Client: What is the target?

Consultant: It is ThiS from an Acidobacteriota bacterium, a small sulfur carrier in thiamine biosynthesis.

Client: And the site?

Consultant: It spans strands, neighboring loops and a short helix, with both hydrophobic and charged side chains.

Client: Here is the target sequence: MKLEINGEEKSFEWPLTLLSLIEQMGLKPDRVAVELNREIVSRDRWAQTNLADGDRLEIVHFVGGGRNSCSASSAANLDFPPGTPLVTSEIH

The starting design, a helical minibinder, is: PSEEEIVLARMEEVRDNPESTRAKLFFMFDLMEFVEGVVLSRGSEEYEKRRKMLIRILNKAKENGLSESLIKTAVELGILLAKDIIDYLNQ

A model of the two together, with the target as the first chain:
Amino acid sequence: MKLEINGEEKSFEWPLTLLSLIEQMGLKPDRVAVELNREIVSRDRWAQTNLADGDRLEIVHFVGGGRNSCSASSAANLDFPPGTPLVTSEIH
Amino acid sequence: PSEEEIVLARMEEVRDNPESTRAKLFFMFDLMEFVEGVVLSRGSEEYEKRRKMLIRILNKAKENGLSESLIKTAVELGILLAKDIIDYLNQ
Repeated sequence: MKLEINGEEKSFEWPLTLLSLIEQMGLKPDRVAVELNREIVSRDRWAQTNLADGDRLEIVHFVGGGRNSCSASSAANLDFPPGTPLVTSEIH
Repeated sequence: PSEEEIVLARMEEVRDNPESTRAKLFFMFDLMEFVEGVVLSRGSEEYEKRRKMLIRILNKAKENGLSESLIKTAVELGILLAKDIIDYLNQ
């Protein structure tokens, strides 16, 4: 099956759930937000959400600063340590 | 601007641009950070103030028609991010 992920076409073997896709991409489920066909799918629904050929996904992975400094806040730093986003809304 | 004001501004962007993936992502990032701050403030005098602010934000998001999945995702990720920090500090 072919999926559009973050604007790029990728091929996967059938059958595939959102949870399986995230695991195959090597992403931690507790670090990821997913938009399937313009709707955010909460993590508790990923195992029950089957993917189909032609589905469009936007996948955002948070890596200590998935955007500007605000997502990388840490209690160990000066209250609000700056996080440097390695990835923006164009995350691959 | 305050953390609450930042989240409220993002909320308006989503309300005004409901098909925008970018608006949804920015809202989620800033709400996540707010939620993380609430969780990490447990045991301090700031906690009740921050918790009340979060409840206000969540109620306003629902009133502005933001999807439950969007809100739930941001809250859950913020809680998990806070737990990671707490676990690290306990090592």

Consultant: Every structure and outcome here comes from a prediction, not a laboratory measurement. Each mutant is compared with the parent, the best binder so far. The starting design has no reliably modelled position on the target.

Client: What does T21S/K24E/E33L do in the binder's second helix?

Consultant: The old residues have no dependable contacts, and predicted affinity decreases. The mutant finds no settled position either, so contacts offer no explanation.

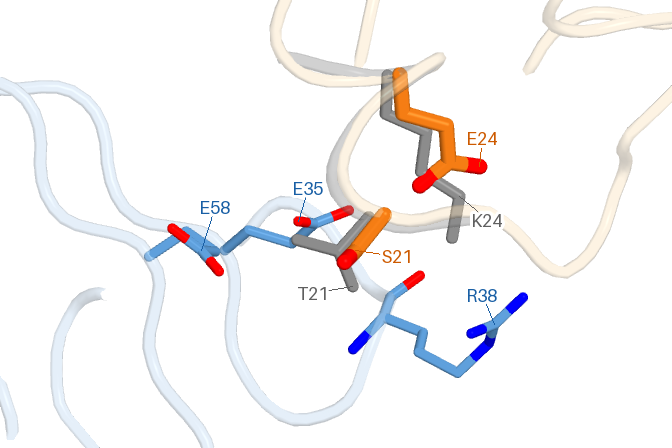
T21S/K24E near target Glu35, Arg38 and Glu58, with the parent laid onto the mutant's pose, old side chains gray, new ones orange and target residues blue. Each close-up shows one of several predicted models, with close polar atoms joined by dashes; the text follows the consensus of the predictions, so the two can differ.

Client: And E33W/T73W/L80K, across the second and fourth helices?

Consultant: Glu33, Thr73 and Leu80 have no established partners. The mutant comes out behind in the prediction, and its placement stays uncertain. Two bulky indoles and a new charge arrive together, so none can be singled out.

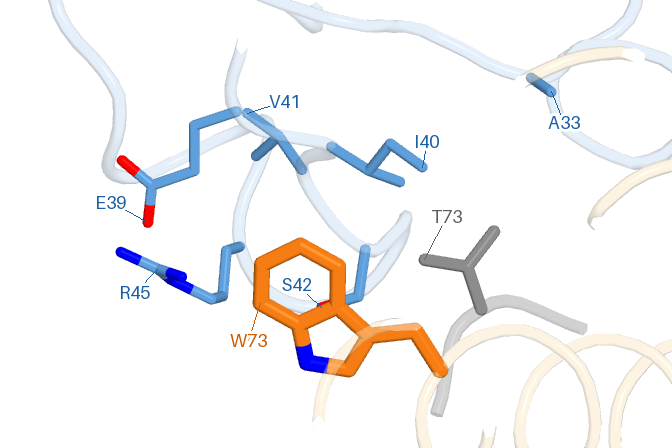
T73W beside target Ala33, Glu39, Ile40, Val41, Ser42 and Arg45.

Client: What about L70F/L77M in the fourth helix?

Consultant: Neither leucine has a known contact. The modelled interaction gets weaker. Both replacements are still hydrophobic, and without a trustworthy complex the cause is unclear.

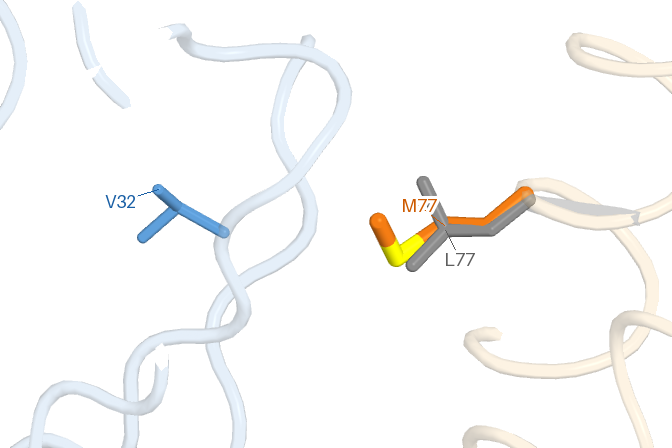
L77M near target Val32, with the parent laid onto the mutant's pose.

Client: How does F26Y/E36M fare?

Consultant: Phe26 and Glu36, in the second helix, have no assignable contacts. Predicted affinity is about unchanged. Adding a hydroxyl and removing a charge leaves the binder unplaced.

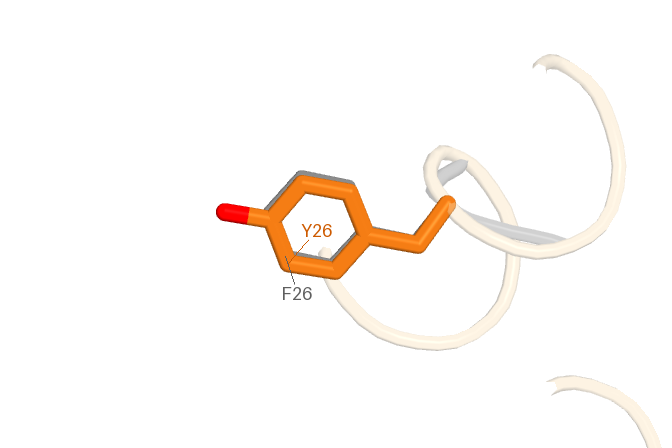
F26Y, with the parent laid onto the mutant's pose and no target residue close enough to draw.

Client: What happens with E76A/L77V/D84E?

Consultant: These fourth-helix residues have no defined partners. Predicted affinity falls, and no reliable complex emerges. Shrinking positions 76 and 77 may remove useful surface, but that is a guess.

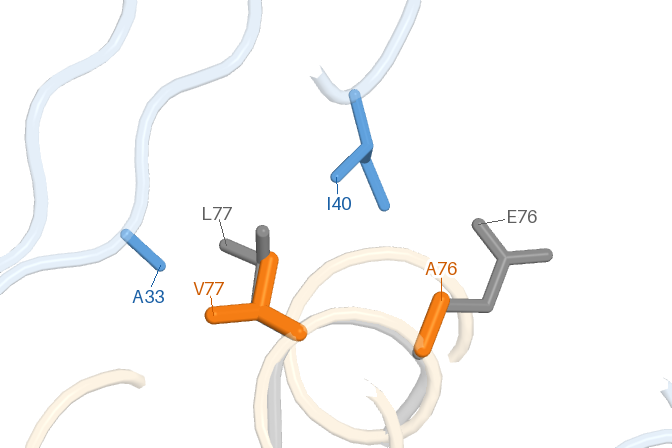
E76A and L77V near target Ala33 and Ile40, with the parent laid onto the mutant's pose.

Client: What about F29W alone?

Consultant: Phe29, in the second helix, has no firm contact. The prediction stays roughly level. The larger ring does not settle the binder onto the target.

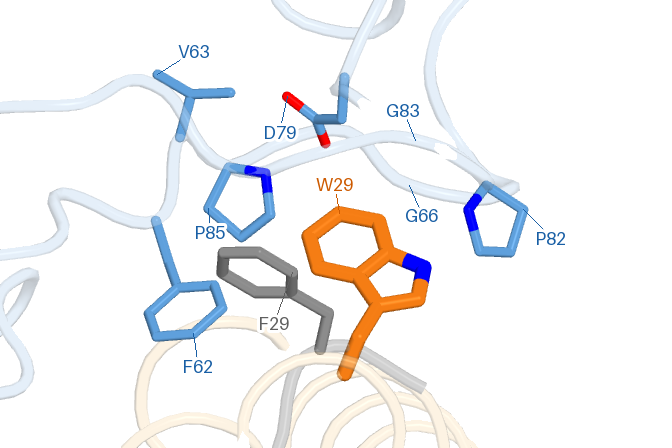
F29W near target Phe62, Val63, Gly66, Asp79, Pro82, Gly83 and Pro85.

Client: And L40I?

Consultant: The binder's Leu40, late in the second helix, has no identifiable partner. The edit is computed to be about neutral. Only the side chain's branching changes, and placement remains unresolved.

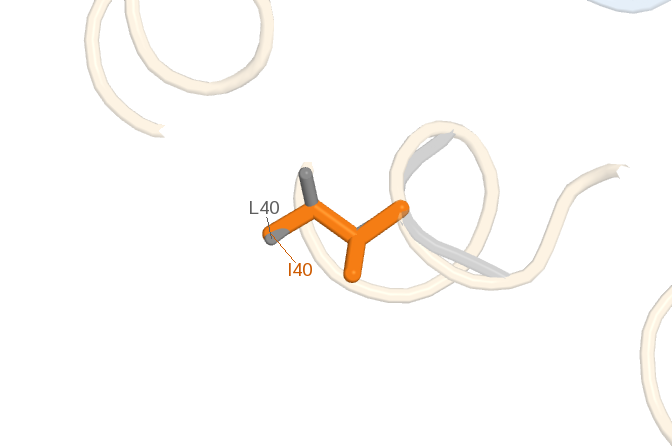
L40I, with the parent laid onto the mutant's pose and no target residue within drawing range.

Client: What does E76W/L77I do?

Consultant: Glu76 and Leu77, neighbors in the fourth helix, have no dependable contacts. Predicted affinity rises sharply, and this mutant becomes the parent. The binder now has a defined position, with Trp76 against target Arg43 and Ile77 against target Arg31 and Phe62. An indole can lie along an arginine, while isoleucine suits an aromatic ring and arginine's aliphatic stem. Either edit or both may be responsible.

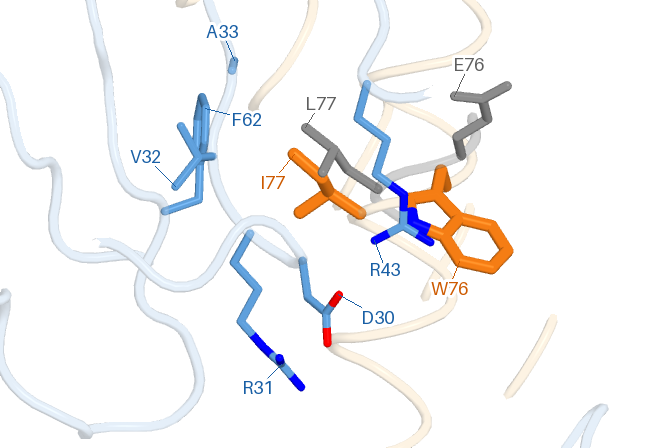
E76W/L77I with target Asp30, Arg31, Val32, Ala33, Arg43 and Phe62.

Client: How about L40F/R42N?

Consultant: The binder's Leu40 has no consistent contact, and its loop residue Arg42 just grazes target Ile91. Predicted affinity hardly moves. The binder shifts, Phe40 brushes target Ser69, and Asn42 has no regular partner. Both positions appear peripheral.

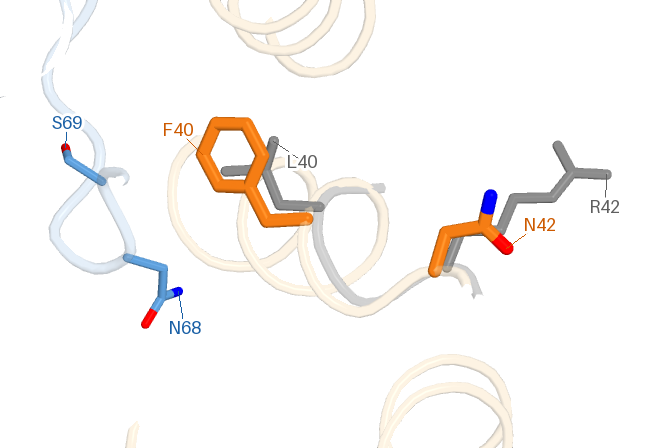
L40F/R42N near target Asn68 and Ser69, with the parent laid onto the mutant's pose.

Client: And F29I/L40G?

Consultant: Phe29 rests on target Phe80 and Pro81, while Leu40 makes no lasting contact. The modelled interaction gets much weaker, and the defined placement is lost. Isoleucine may be a poor substitute for the flat ring, or glycine may loosen the helix.

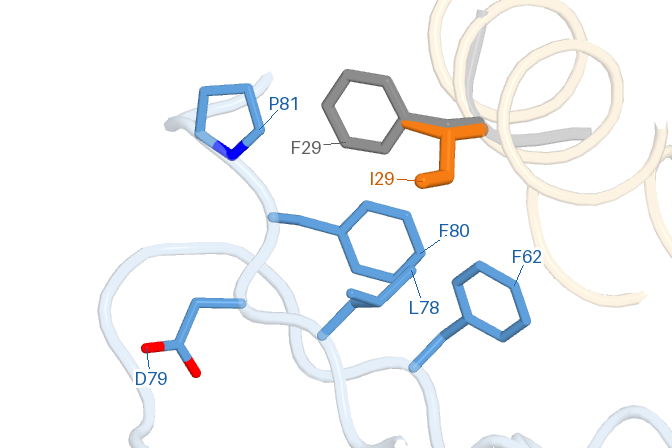
F29I near target Phe62, Leu78, Asp79, Phe80 and Pro81, with the mutant laid onto the parent's pose.

Client: What does M32Q do?

Consultant: Met32, in the second helix, lies against target Phe62. Predicted affinity falls steeply, and the binder can no longer be placed reliably. Glutamine is similar in length but polar, so this spot probably needs a hydrophobic partner for the ring.

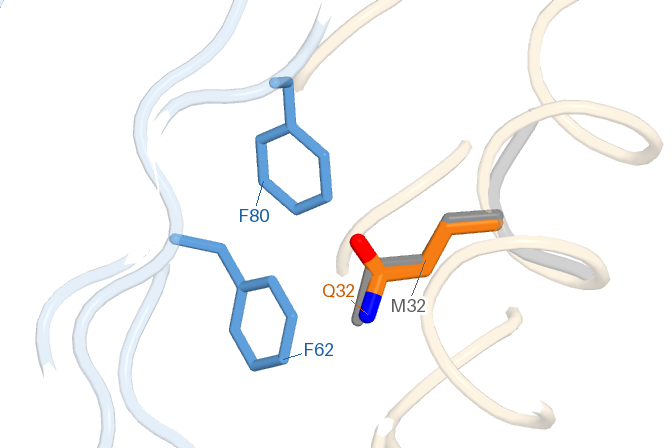
M32Q near target Phe62 and Phe80, with the mutant laid onto the parent's pose.

Client: What about E36K/L81R?

Consultant: Glu36 has no steady partner, and Leu81, in the fourth helix, leans on target Arg31. The pair is computed to be strongly unfavorable. The binder moves, with Arg81 touching target Phe62 and hydrogen bonding to the target backbone at Val63, while Lys36 finds no partner. Added positive charge may be unwelcome near target Arg31, despite the new bond.

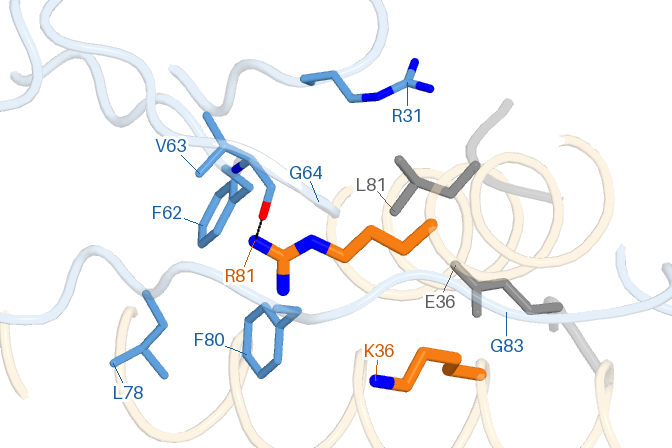
E36K/L81R with target Arg31, Phe62, Val63, Gly64, Leu78, Phe80 and Gly83.

Client: How does R42L/I77L/K83E fare?

Consultant: Arg42 grazes target Ile91, Ile77 meets target Arg31 and Phe62, and Lys83 has no regular contact. Predicted affinity decreases. Leu77 keeps the same partners, and Leu42 and Glu83 have none, but the binder shifts and its Leu81 leaves target Arg31. Isoleucine's shape may fit better, though the other edits cloud that inference.

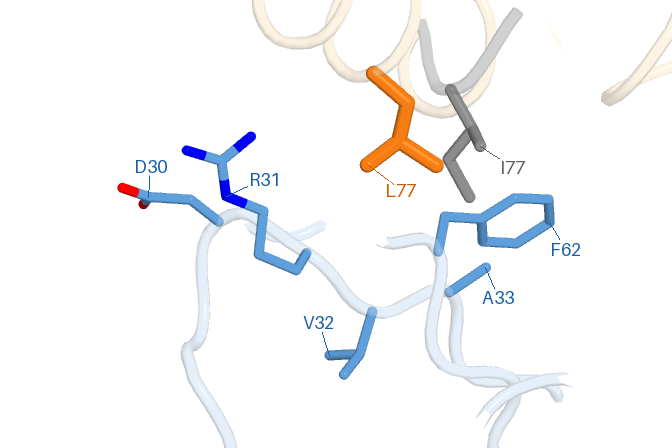
I77L with target Asp30, Arg31, Val32, Ala33 and Phe62.

Client: And D84I?

Consultant: Asp84, in the fourth helix, forms a salt bridge with target Arg31. The mutant comes out far behind in the prediction and has no settled position. Isoleucine cannot pair with a charge, which suggests that the bridge helps anchor the binder.

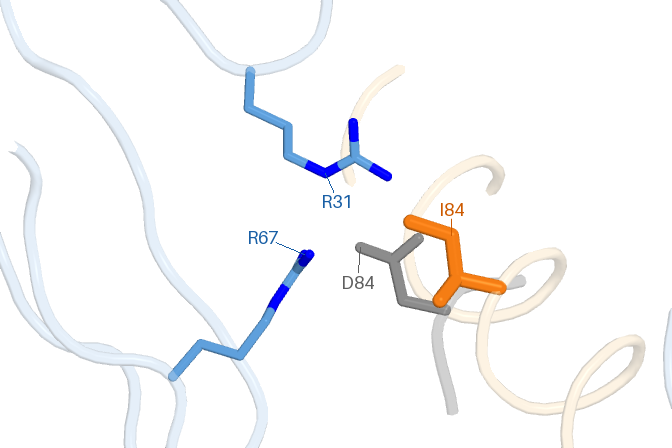
D84I near target Arg31 and Arg67, with the mutant laid onto the parent's pose.

Client: What happens with E36K/S69G/W76E?

Consultant: Glu36 lacks a steady contact. The binder's Ser69, early in the fourth helix, nestles against target Ile40, Val41 and Ser42 and hydrogen bonds to target Arg45. Trp76 lies on target Arg43. Predicted affinity falls. In the shifted complex, Gly69 only skims target Ile40 and Ser42, and neither Lys36 nor Glu76 holds a partner. Lost packing at 69 and 76 is a plausible cause.

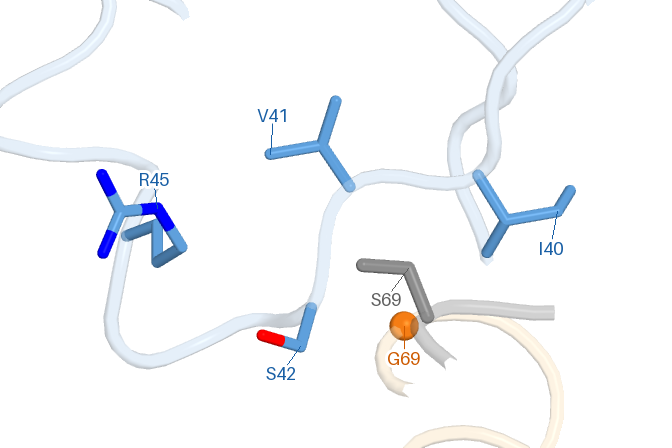
S69G with target Ile40, Val41, Ser42 and Arg45.

Client: What about I6L/L25F/L81M?

Consultant: Ile6, in the first helix, has no regular contact. Leu25, in the second, touches target Val60, and Leu81 touches target Arg31. Predicted affinity increases, making this the parent. Phe25 spreads over target Ala33, Glu35, Ile40, Val60 and Phe62. The binder shifts, bringing Met81 to target Gly64 and Met28 to target Ile40, while Leu6 stays out of contact. The ring probably covers this largely hydrophobic patch better, though no mutant isolates it.

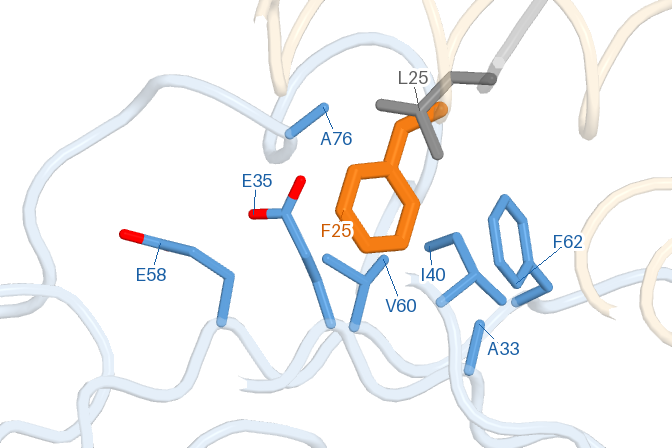
L25F with target Ala33, Glu35, Ile40, Glu58, Val60, Phe62 and Ala76.

Client: And L80S?

Consultant: Leu80, in the fourth helix, presses on target Asp30. The modelled interaction gets much stronger, and the edit joins the parent. Ser80 still touches that aspartate. Elsewhere, binder Phe26 gains target Phe80, Trp76 gains target Asp44, and Ser69 gains target Val41 while losing its hydrogen bond to target Arg45. A small polar residue likely suits the carboxylate better and lets the helices settle.

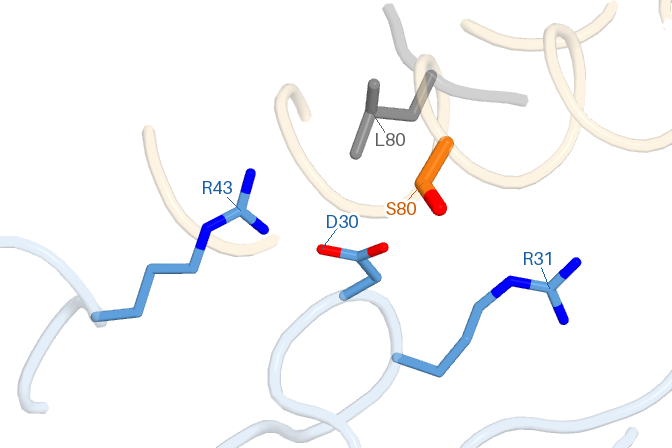
L80S with target Asp30, Arg31 and Arg43.

Client: What does S69T do?

Consultant: The binder's Ser69 fits against target Ile40, Val41 and Ser42, hydrogen bonding to the last. Predicted affinity decreases sharply. Thr69 still touches target Ile40 and Ser42 but loses Val41 and the hydrogen bond. The binder shifts, parting its Met28 from target Ile40, Lys72 from target Asp44, and Thr73 from target Ala33. The extra methyl probably crowds a tight spot.

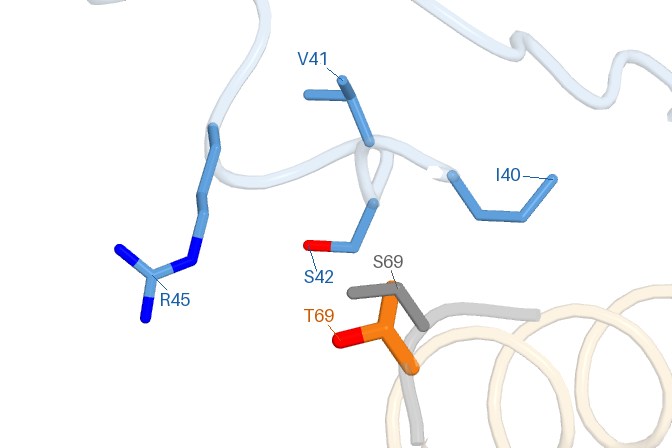
S69T with target Ile40, Val41, Ser42 and Arg45.

Client: How about F29M/K72E/M81I?

Consultant: Phe29 now rests on target Phe62 and Thr84, and Met81 on target Arg31. Lys72, in the fourth helix, forms a salt bridge with target Asp44, though it also sits near the like charge of target Arg45. The combination is computed to be very unfavorable. Met29 meets target Phe62 and Cys70, Glu72 meets target Leu86, and Ile81 stays on target Arg31. The binder moves, its Phe26 leaving target Phe80 and its Ser69 leaving target Val41 and Ser42. Losing the bridge or the ring could explain this.

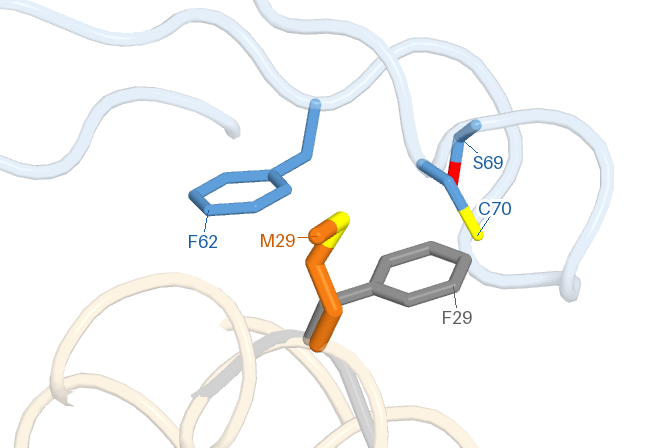
F29M near target Phe62, Ser69 and Cys70, with the parent laid onto the mutant's pose.

Client: Which design is best overall?

Consultant: The one carrying I6L/L25F/E76W/L77I/L80S/L81M comes out far ahead of the start in the prediction, with a confidently modelled interface.

Its sequence is: PSEEELVLARMEEVRDNPESTRAKFFFMFDLMEFVEGVVLSRGSEEYEKRRKMLIRILNKAKENGLSESLIKTAVWIGISMAKDIIDYLNQ

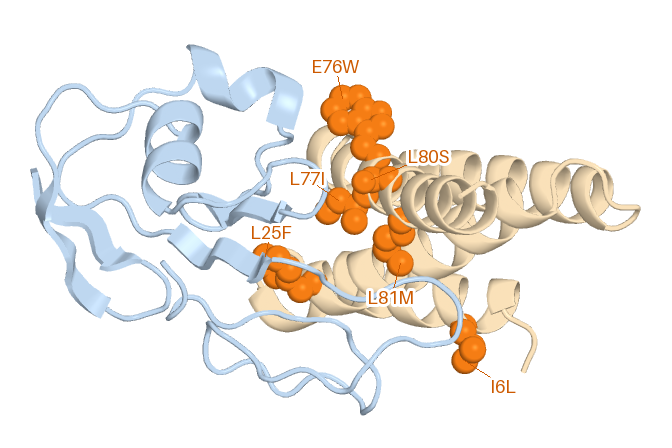
The final complex, with the target pale blue, the binder pale orange and side chains that differ from the start as orange spheres.

Client: What does this target want from a binder?

Consultant: The predictions favor a hydrophobic center carried by the second and fourth helices. Binder Phe25 covers the patch around target Ala33, Ile40 and Val60, while Phe29, Met32 and Ile77 gather around target Phe62. Trp76 lies along target Arg43 and Asp44, and Met81 along target Arg31.

Around that center, they favor an acid at binder position 84 for target Arg31, and small serines at 69 and 80 beside target Ser42 and Asp30. Binder Lys72 pairs with target Asp44. The final model also pairs binder Lys24 with target Glu35 and binder Glu68 with target Arg45, though no mutant isolates these three pairings.

The clearest things to avoid are a polar residue at binder position 32, a hydrophobic one at 84, leucine at 80 and even slight extra bulk at 69. With less certainty, since these edits come in groups, the predictions also argue against losing the ring at 29 or 76, reversing the charge at 36 or 72, and placing arginine at 81.